Shaping a nanobody against a Methanomicrobiaceae glutaredoxin

We start with a 112-residue nanobody docked against a glutaredoxin from Methanomicrobiaceae. Every structure and effect here is predicted, and none rests on a binding measurement.

The target sequence: MEFTHIEGDGHIAVTLFSLSTCGHCKRTKAFLEENGVAYDYIDVDLLDGDTLTEVYDLVKTYNPRGSFPTLVIGERKTVIVGDRLDEIASALELAV

The starting nanobody: EVQLVESGGGLVQAGGSLRLSCVASGIGANMYAMAWYRQPPGNERDWVATILEAATRYADSVKGRFTVSRDNAKNTLYLQMNSLEPEDTATYYCWDLLRKIWGQGTLVTVSS

Folding the sequences together gives this model.
């Protein structure tokens, strides 16, 4: 599967599963970029057929409800569901 | 457990239209992550369309002719099929991506 990489401070791995039409996902992307955080994302809704099914199954391994955004942070795989910006800031140790 | 039942298939002449329905029943049923597939006679199932939250996506062969939608209050998924062609002849299935459940299928036959 192919993620889109956004440049920034990359000392903590950040992976975002998102939908291109989702307002909560857009807020999460904006927050990461405003704080200079490097991350990789995939807009799951833009995938076709069986590829979407495979990626959605992967999302469900982190978030059994299968909802978006689903953010996976660091080696311990801290999972944050929704645009919970305060939790994201804490997990990334941001000065917000 | 959730069950899916498709309906609305039948015989239609080329250029015609049909609207398929897929009703979900059972505790926890919802239409958040759903797809339509079709299986032409003697072939494998092919992806037709996906609806995920508010986003929709279509196979190239049906773009502009088919529209997927849902009514969450009725737990019903729809496929509006316009400008039908004989190559659209297939058994159509709904698929729940979250629960990995297939419906039983509804047959669409498009005659020339």
């Amino acid at each position: 599967m192919e993620f889109t990489h956004i440049e920034g401070d990359g000392h903590i791995a950040v992976t975002l599963f998102s939908l291109s039409t989702c307002g909560h996902c857009k807020r999460t992307k904006a927050f990461l970029e405003e704080n200079g955080v490097a991350y990789d994302y995939i807009d799951v809704d833009l995938l076709d057929g069986d590829t979407l099914t495979e990626v959605y199954d992967l999302v469900k391994t982190y978030n059994p409800r299968g909802s978006f955004p689903t953010l996976v942070i660091g080696e311990r795989k801290t999972v944050i569901v929704g645009d919970r910006l305060d939790e994201i800031a804490s997990a990334l140790e941001l000065a917000v | 457990e959730v069950q899916l039942v498709e309906s609305g298939g039948g015989l239609v002449q080329a250029g015609g239209s049909l609207r398929l329905s897929c009703v979900a029943s059972g505790i926890g049923a919802n239409m958040y992550a759903m797809a339509w597939y079709r299986q032409p006679p003697g072939n494998e199932r092919d992806w037709v369309a996906t609806i995920l939250e508010a986003a929709t996506r279509y196979a190239d062969s049906v773009k502009g002719r088919f529209t997927v939608s849902r009514d969450n209050a009725k737990n019903t998924l729809y496929l509006q099929m316009n400008s039908l062609e004989p190559e659209d002849t297939a058994t159509y299935y709904c698929w729940d991506l979250l629960r990995k459940i297939w419906g039983q299928g509804t047959l669409v036959t498009v005659s020339s």

Numbering runs sequentially along each chain, without an antibody scheme. The nanobody's CDR2 does much of the work: L52 lies against target L19, V44, Y56 and F68, while R57 reaches target L46 and D48. From CDR3, L97 and L98 rest on target Y56, and K100 forms a salt bridge with target D57. Framework W47 covers target D48 and G49. Each step makes substitutions in the nanobody and compares the result with the current lead, the best design so far.

We begin with L52M and L97D. Binder L52 fills that hydrophobic patch, and L97 touches target Y56 and bonds to target K60 through its backbone. The model suggests that the pair leaves affinity far lower than before. No reliable pose emerges, so we can only infer a cause, perhaps a charge placed where a leucine covered an aromatic ring.

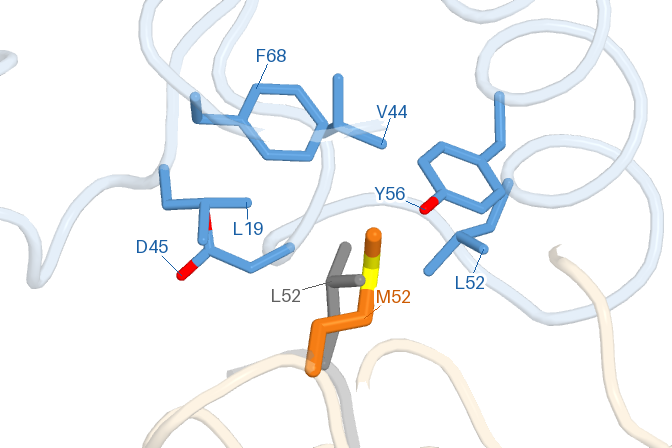
L52M beside target L19, V44, Y56 and F68, with the old side chain gray, the new one orange and target residues blue. Each close-up shows one of several predicted models, with close polar atoms joined by dashes; a bond that most other predictions lack is treated as absent in the text.

Next come R57N and L98G. R57 contacts target L46 and pairs with D48, while L98 lies on target Y56 and K60. Introducing these substitutions increases predicted affinity, and both are carried forward. N57 hydrogen-bonds to the backbone of target D45, L46 and L47, and G98 only grazes the surface. L97 gives up its bond to target K60 but reaches target L52. A short amide may suit this loop better than a long arginine, though either substitution could account for the gain.

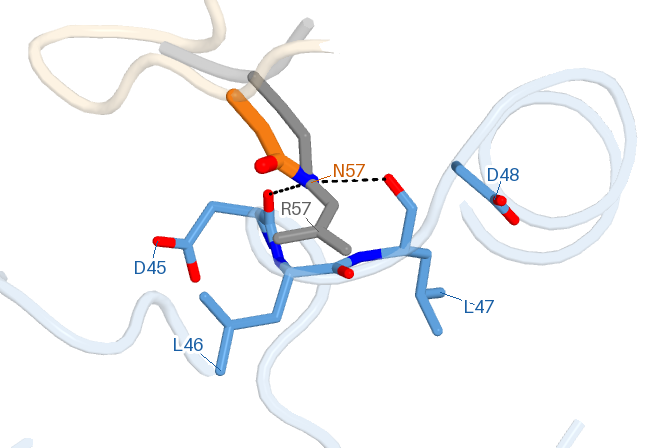
R57N beside the target loop from D45 to D48.

Step three combines N30D, A33S and A54G. Of the old residues, only A33 has a steady contact, with target Y56. The trio likely makes a tighter binder in the model, and it becomes the current lead. S33 keeps the packing and adds a hydrogen bond to Y56, a plausible source of the gain, while D30 and G54 make no lasting contact. Binder E53 also finds the backbone of target F68, and A55 reaches target L19, although binder L52 leaves F68.

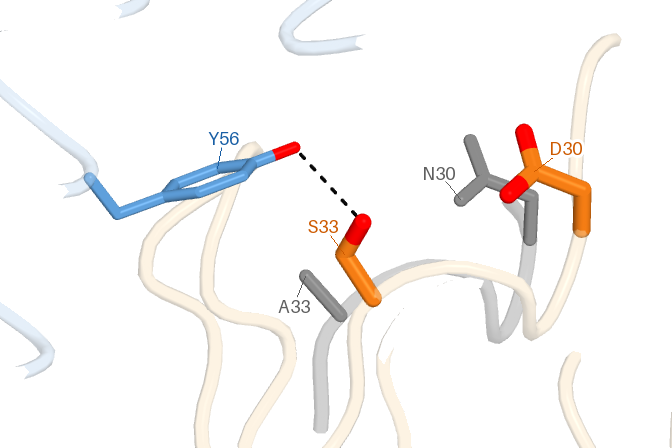
A33S and N30D, shown with target Y56.

Now take S33A, N57R and G98Y. S33 bonds to target Y56, N57 to the backbone of target D45 and L47, and G98, by now, to target K60 through its backbone. Modelled affinity ends up far lower than before. R57 recovers its salt bridge, and Y98 touches target Y56, K60 and P64. But the serine's hydrogen bond disappears, along with the recent E53 and A55 contacts. Large side chains apparently cannot make up for that close fit.

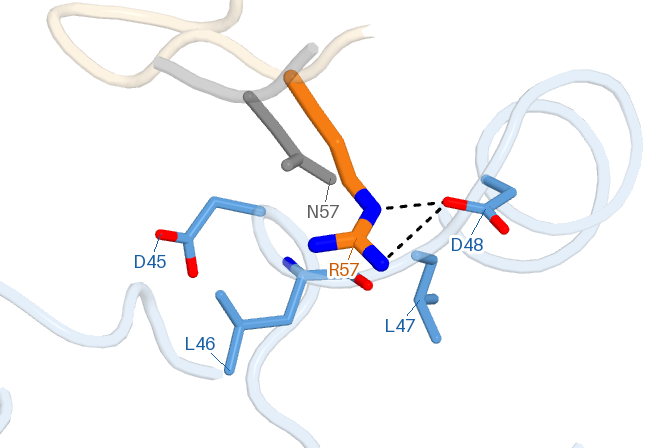
N57R beside target D45, L46, L47 and D48.

Step five pairs L52T with N57E. The leucine sits against target L19, V44, D45 and Y56, and the asparagine holds the neighboring backbone. Introducing the pair sharply decreases predicted affinity, and the model cannot settle on a pose. Threonine offers less hydrophobic surface, while glutamate cannot donate asparagine's hydrogen bonds and may be repelled by target D45 and D48.

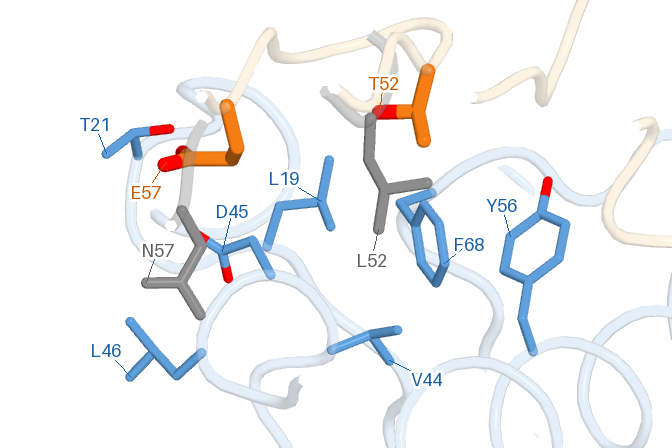
L52T and N57E near target L19, V44, D45, L46 and Y56.

Then we have L52Y and L97E. Binder L52 occupies its usual patch, and L97 covers target L52 and Y56. We expect a much looser binder than the current lead. With no trustworthy pose, the reasons are guesses: tyrosine may crowd the patch, and glutamate puts a charge against nonpolar surface.

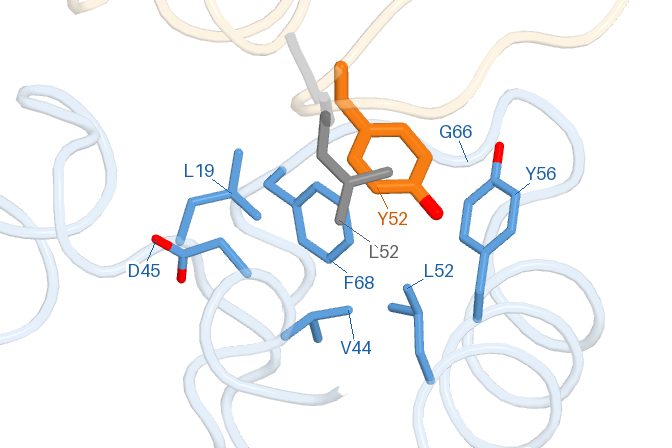
L52Y among target L19, V44, Y56 and F68.

Step seven brings N57S, L97G and G98P. These replace the residues holding the target's D45–L47 backbone, its L52 and Y56, and its K60, respectively. The model suggests that affinity falls far below the current lead's, and it finds no convincing placement. Glycine removes a packing side chain, proline constrains CDR3, and serine has a shorter reach than asparagine. Any of them could matter.

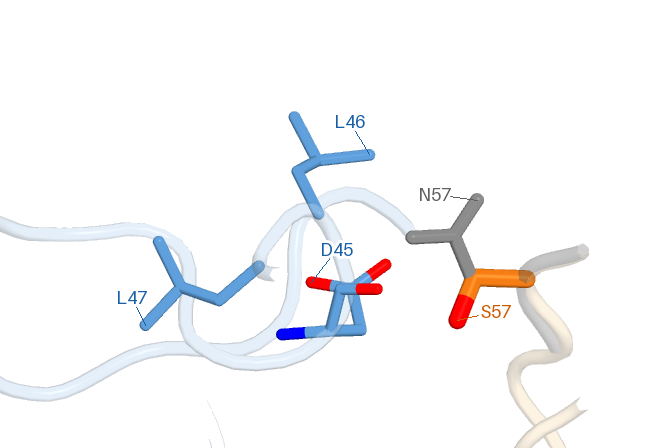
N57S laid onto the earlier pose, beside target D45, L46 and L47.

Consider L52G, E53D and W95Y. Binder L52 fills the hydrophobic patch, E53 touches target L19 and the F68 backbone, and W95 just brushes target T53. Introducing all three greatly reduces computed affinity and leaves the pose uncertain. Glycine would vacate the patch, and the shorter aspartate may fall short of F68.

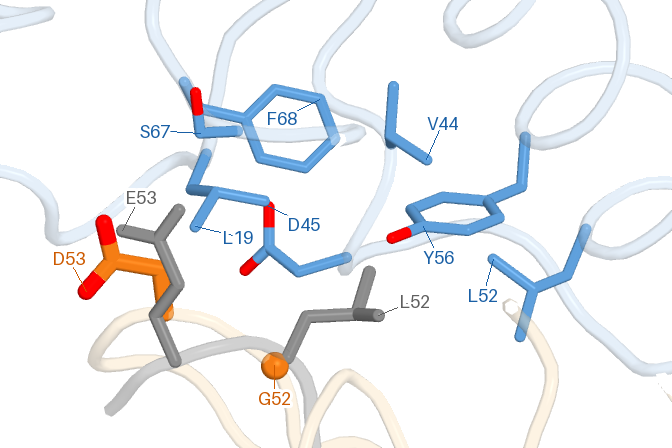
L52G and E53D laid onto the earlier pose, near target L19, V44, Y56 and F68.

Step nine is N57P with L97F. N57 bonds to the target loop, and L97 rests on target L52 and Y56. The prediction is a much looser binder. P57 touches target L52, and F97 lies on target T53 and Y56. Binder E53 gains a salt bridge to target R65, but both it and binder L52 leave target L19, and the leucine also loses target V44. The likely trouble is that CDR2 slips from its seat, with proline unable to donate hydrogen bonds.

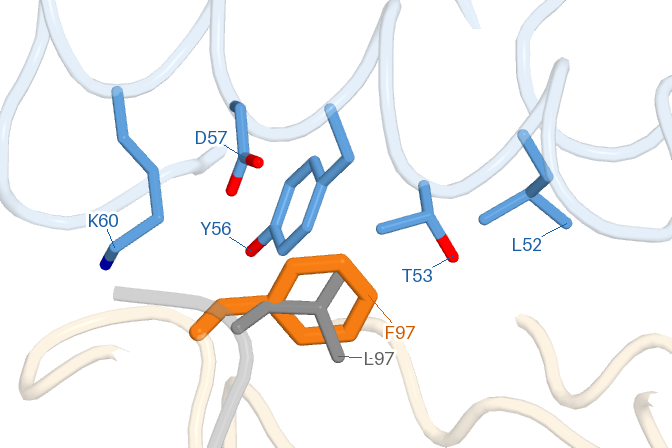
L97F near target L52, T53 and Y56, with the old binder laid onto the new pose.

Next are S33V and L52R. The serine bonds to target Y56, and the leucine packs against that same ring and target L19, V44 and D45. The model suggests that affinity ends up far lower, with no dependable pose. Valine lacks the hydroxyl, and arginine would bring a charge into a largely hydrophobic site.

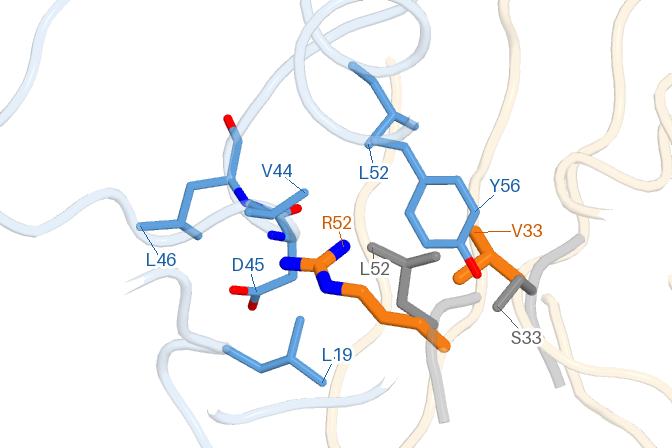
L52R and S33V laid onto the earlier pose, near target L19, V44 and Y56.

Step eleven combines S33P, T50V and L97W. S33 contacts target Y56, T50 contacts target L52, and L97 touches both. Introducing them cuts predicted affinity severely, and the binder's placement is unresolved. Proline cannot make the serine's hydrogen bond, and tryptophan may be too bulky for the leucine's space.

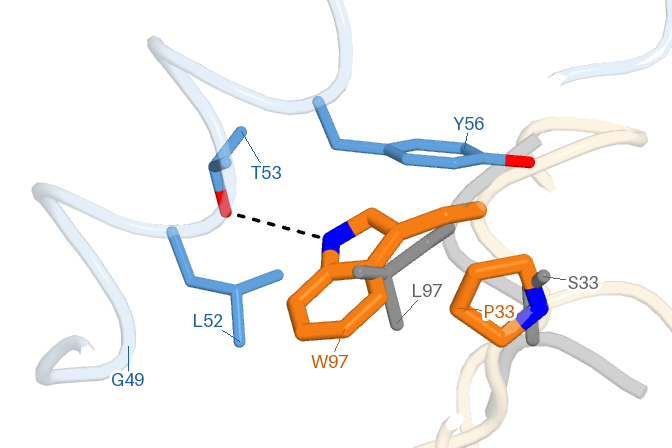
L97W and S33P near target G49, L52, T53 and Y56.

Now we pair L52F with W95Y, replacing the leucine in the patch and the tryptophan that skims target T53. This likely makes a far looser binder, according to the model. F52 keeps the leucine's contacts and adds target L52 and F68, while Y95 has no steady partner. Binder Y32 and N57 gain packing, but binder E53 loses both target L19 and its bond to F68. The larger ring may displace its neighbor, so touching more need not mean fitting better.

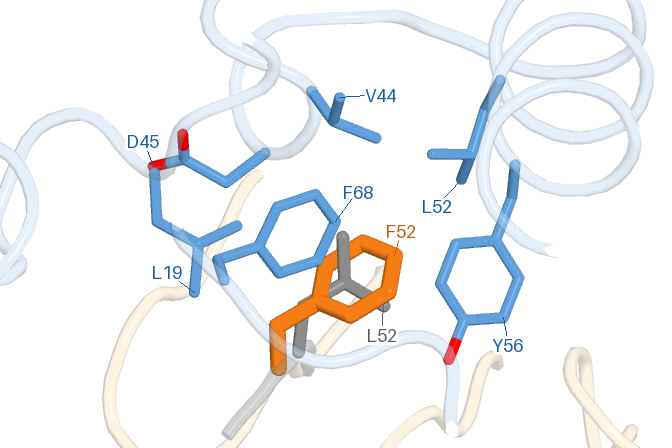
L52F among target L19, V44, L52, Y56 and F68.

Step thirteen makes T50I and L97M. Both old residues touch target L52, and L97 also covers target Y56. Modelled affinity comes out far lower than before. I50 and M97 still reach target L52, but M97 misses Y56. Binder S33 loses its hydrogen bond, and CDR2 loosens its hold on target V44 and L19. The interface seems to shift, and new contacts with target D50 and F68 do not compensate.

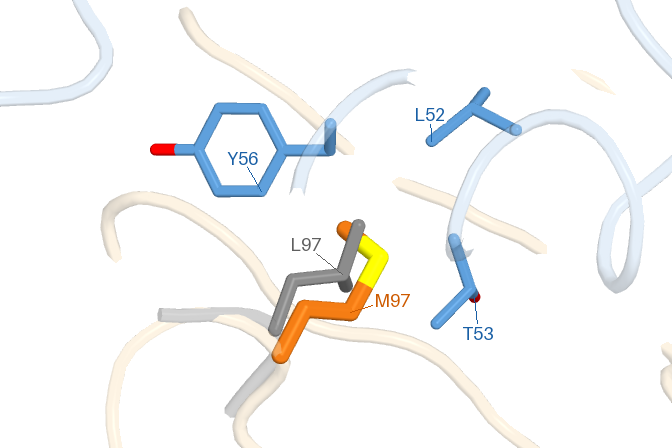
L97M beside target L52, T53 and Y56.

Then come S33M and G98A, where the serine bonds to target Y56 and the glycine's backbone to target K60. Introducing the pair decreases predicted affinity, a plain loss rather than a large one. A98 keeps the backbone bond. M33 packs against target Y56 and F68 without the hydrogen bond, and binder L52 loses Y56. Methionine may be competing with that leucine for room.

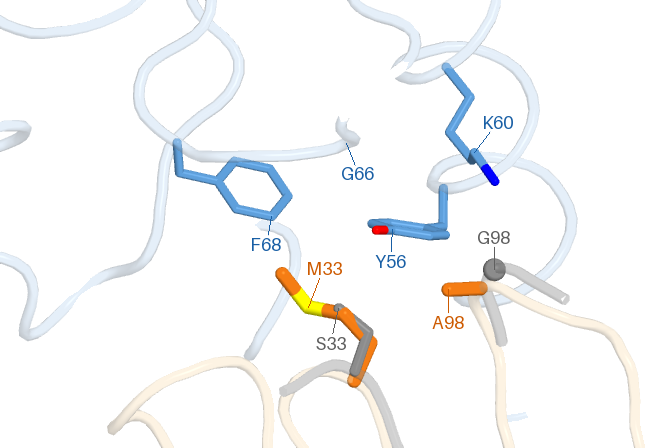
S33M and G98A near target Y56, K60 and F68.

Step fifteen is T50S with G98D. T50 rests on target L52, and G98 meets target K60 through its backbone. We expect a tighter binder, and this becomes the current lead. D98 keeps the backbone bond and adds a salt bridge to K60, while S50 only skims target L47 and L52. The charge pair is the natural explanation, though the smaller serine may also help.

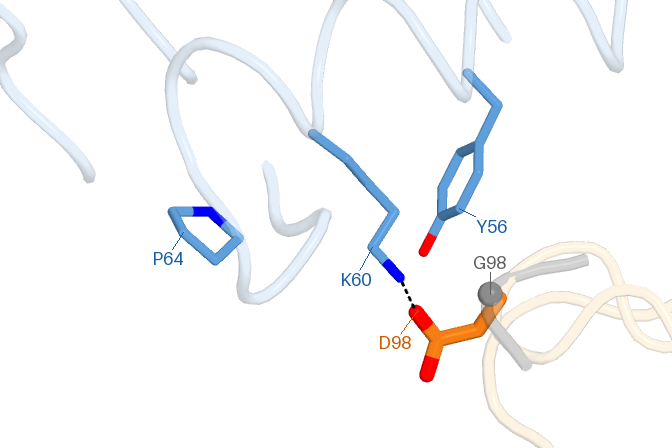
G98D beside target Y56, K60 and P64.

Next we try N57G and W95Y. In the current lead, N57 bonds to the backbone of target D45, L46 and L47, and W95 now hydrogen-bonds to target T53. The model suggests that the pair leaves affinity lower than before. G57 hardly reaches D45, and Y95 hardly reaches T53. The lost hydrogen bonds at both sites probably explain the decline.

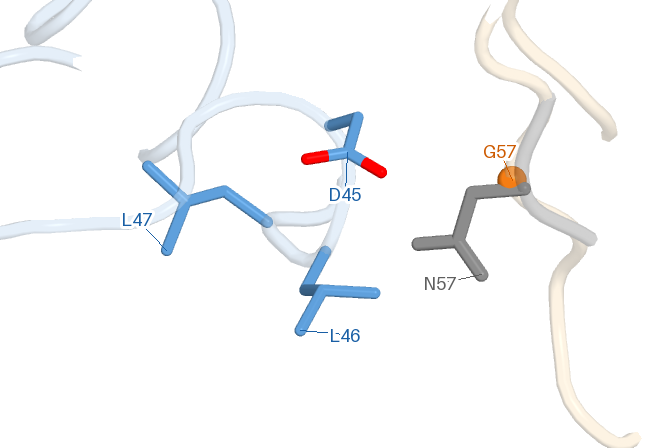
N57G beside target D45, L46 and L47.

Step seventeen combines S50K, L97E and D98S. S50 lightly touches target L47 and L52, L97 covers target L52 and Y56, and D98 pairs with target K60. Introducing them greatly decreases predicted affinity, with no credible pose. Two charges arrive near hydrophobic surface and a salt bridge is removed, so several causes are plausible.

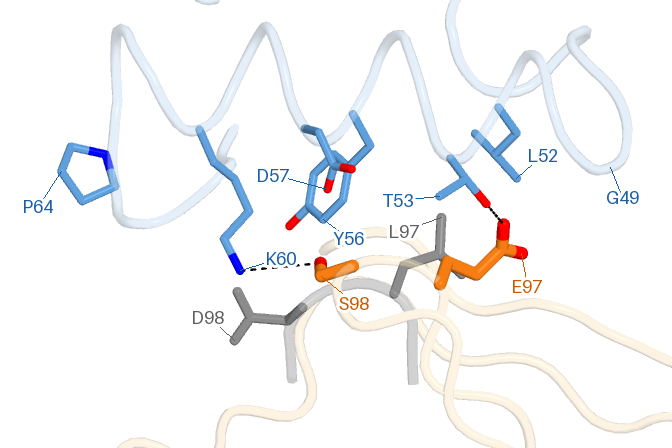
L97E and D98S near target L52, Y56, D57 and K60.

The best design overall is the one from step fifteen, predicted to bind far better than the start, with a confidently modelled interface. It carries N30D, A33S, T50S, A54G, R57N and L98D.

Its sequence: EVQLVESGGGLVQAGGSLRLSCVASGIGADMYSMAWYRQPPGNERDWVASILEGATNYADSVKGRFTVSRDNAKNTLYLQMNSLEPEDTATYYCWDLDRKIWGQGTLVTVSS

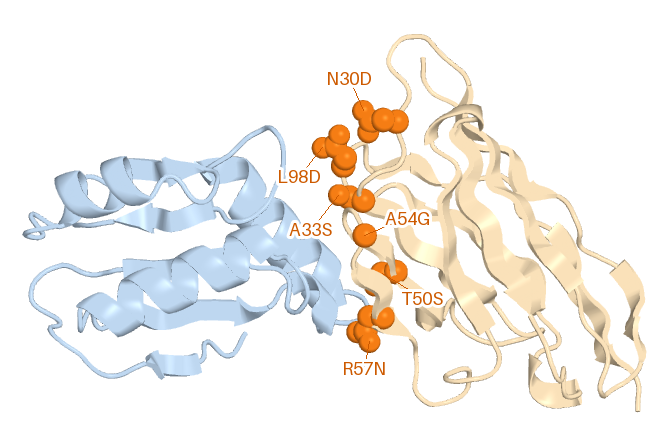
The final complex, target pale blue and binder pale orange, with side chains that differ from the start as orange spheres.

So what does this target want? The predictions favor two leucines on the binder: one at 52, against target L19, V44 and D45, and one at 97, across target L52 and Y56. Every variant replacing either is predicted to be far worse, although no substitution is ever tested alone.

Around them, the predictions favor well-placed polar groups on the binder: serine at 33 for target Y56, asparagine at 57 for the target's D45–L47 backbone, and aspartate at 98 for target K60. Binder E53 and W95 add hydrogen bonds to the target's F68 backbone and T53, K100 pairs with target D57, and W47 and A55 supply packing. Binder position 50 seems best kept small. The things to avoid are charges or aromatic rings in place of the two leucines, nonpolar replacements for S33, and extra bulk that wins new contacts while disturbing those CDR2 already makes.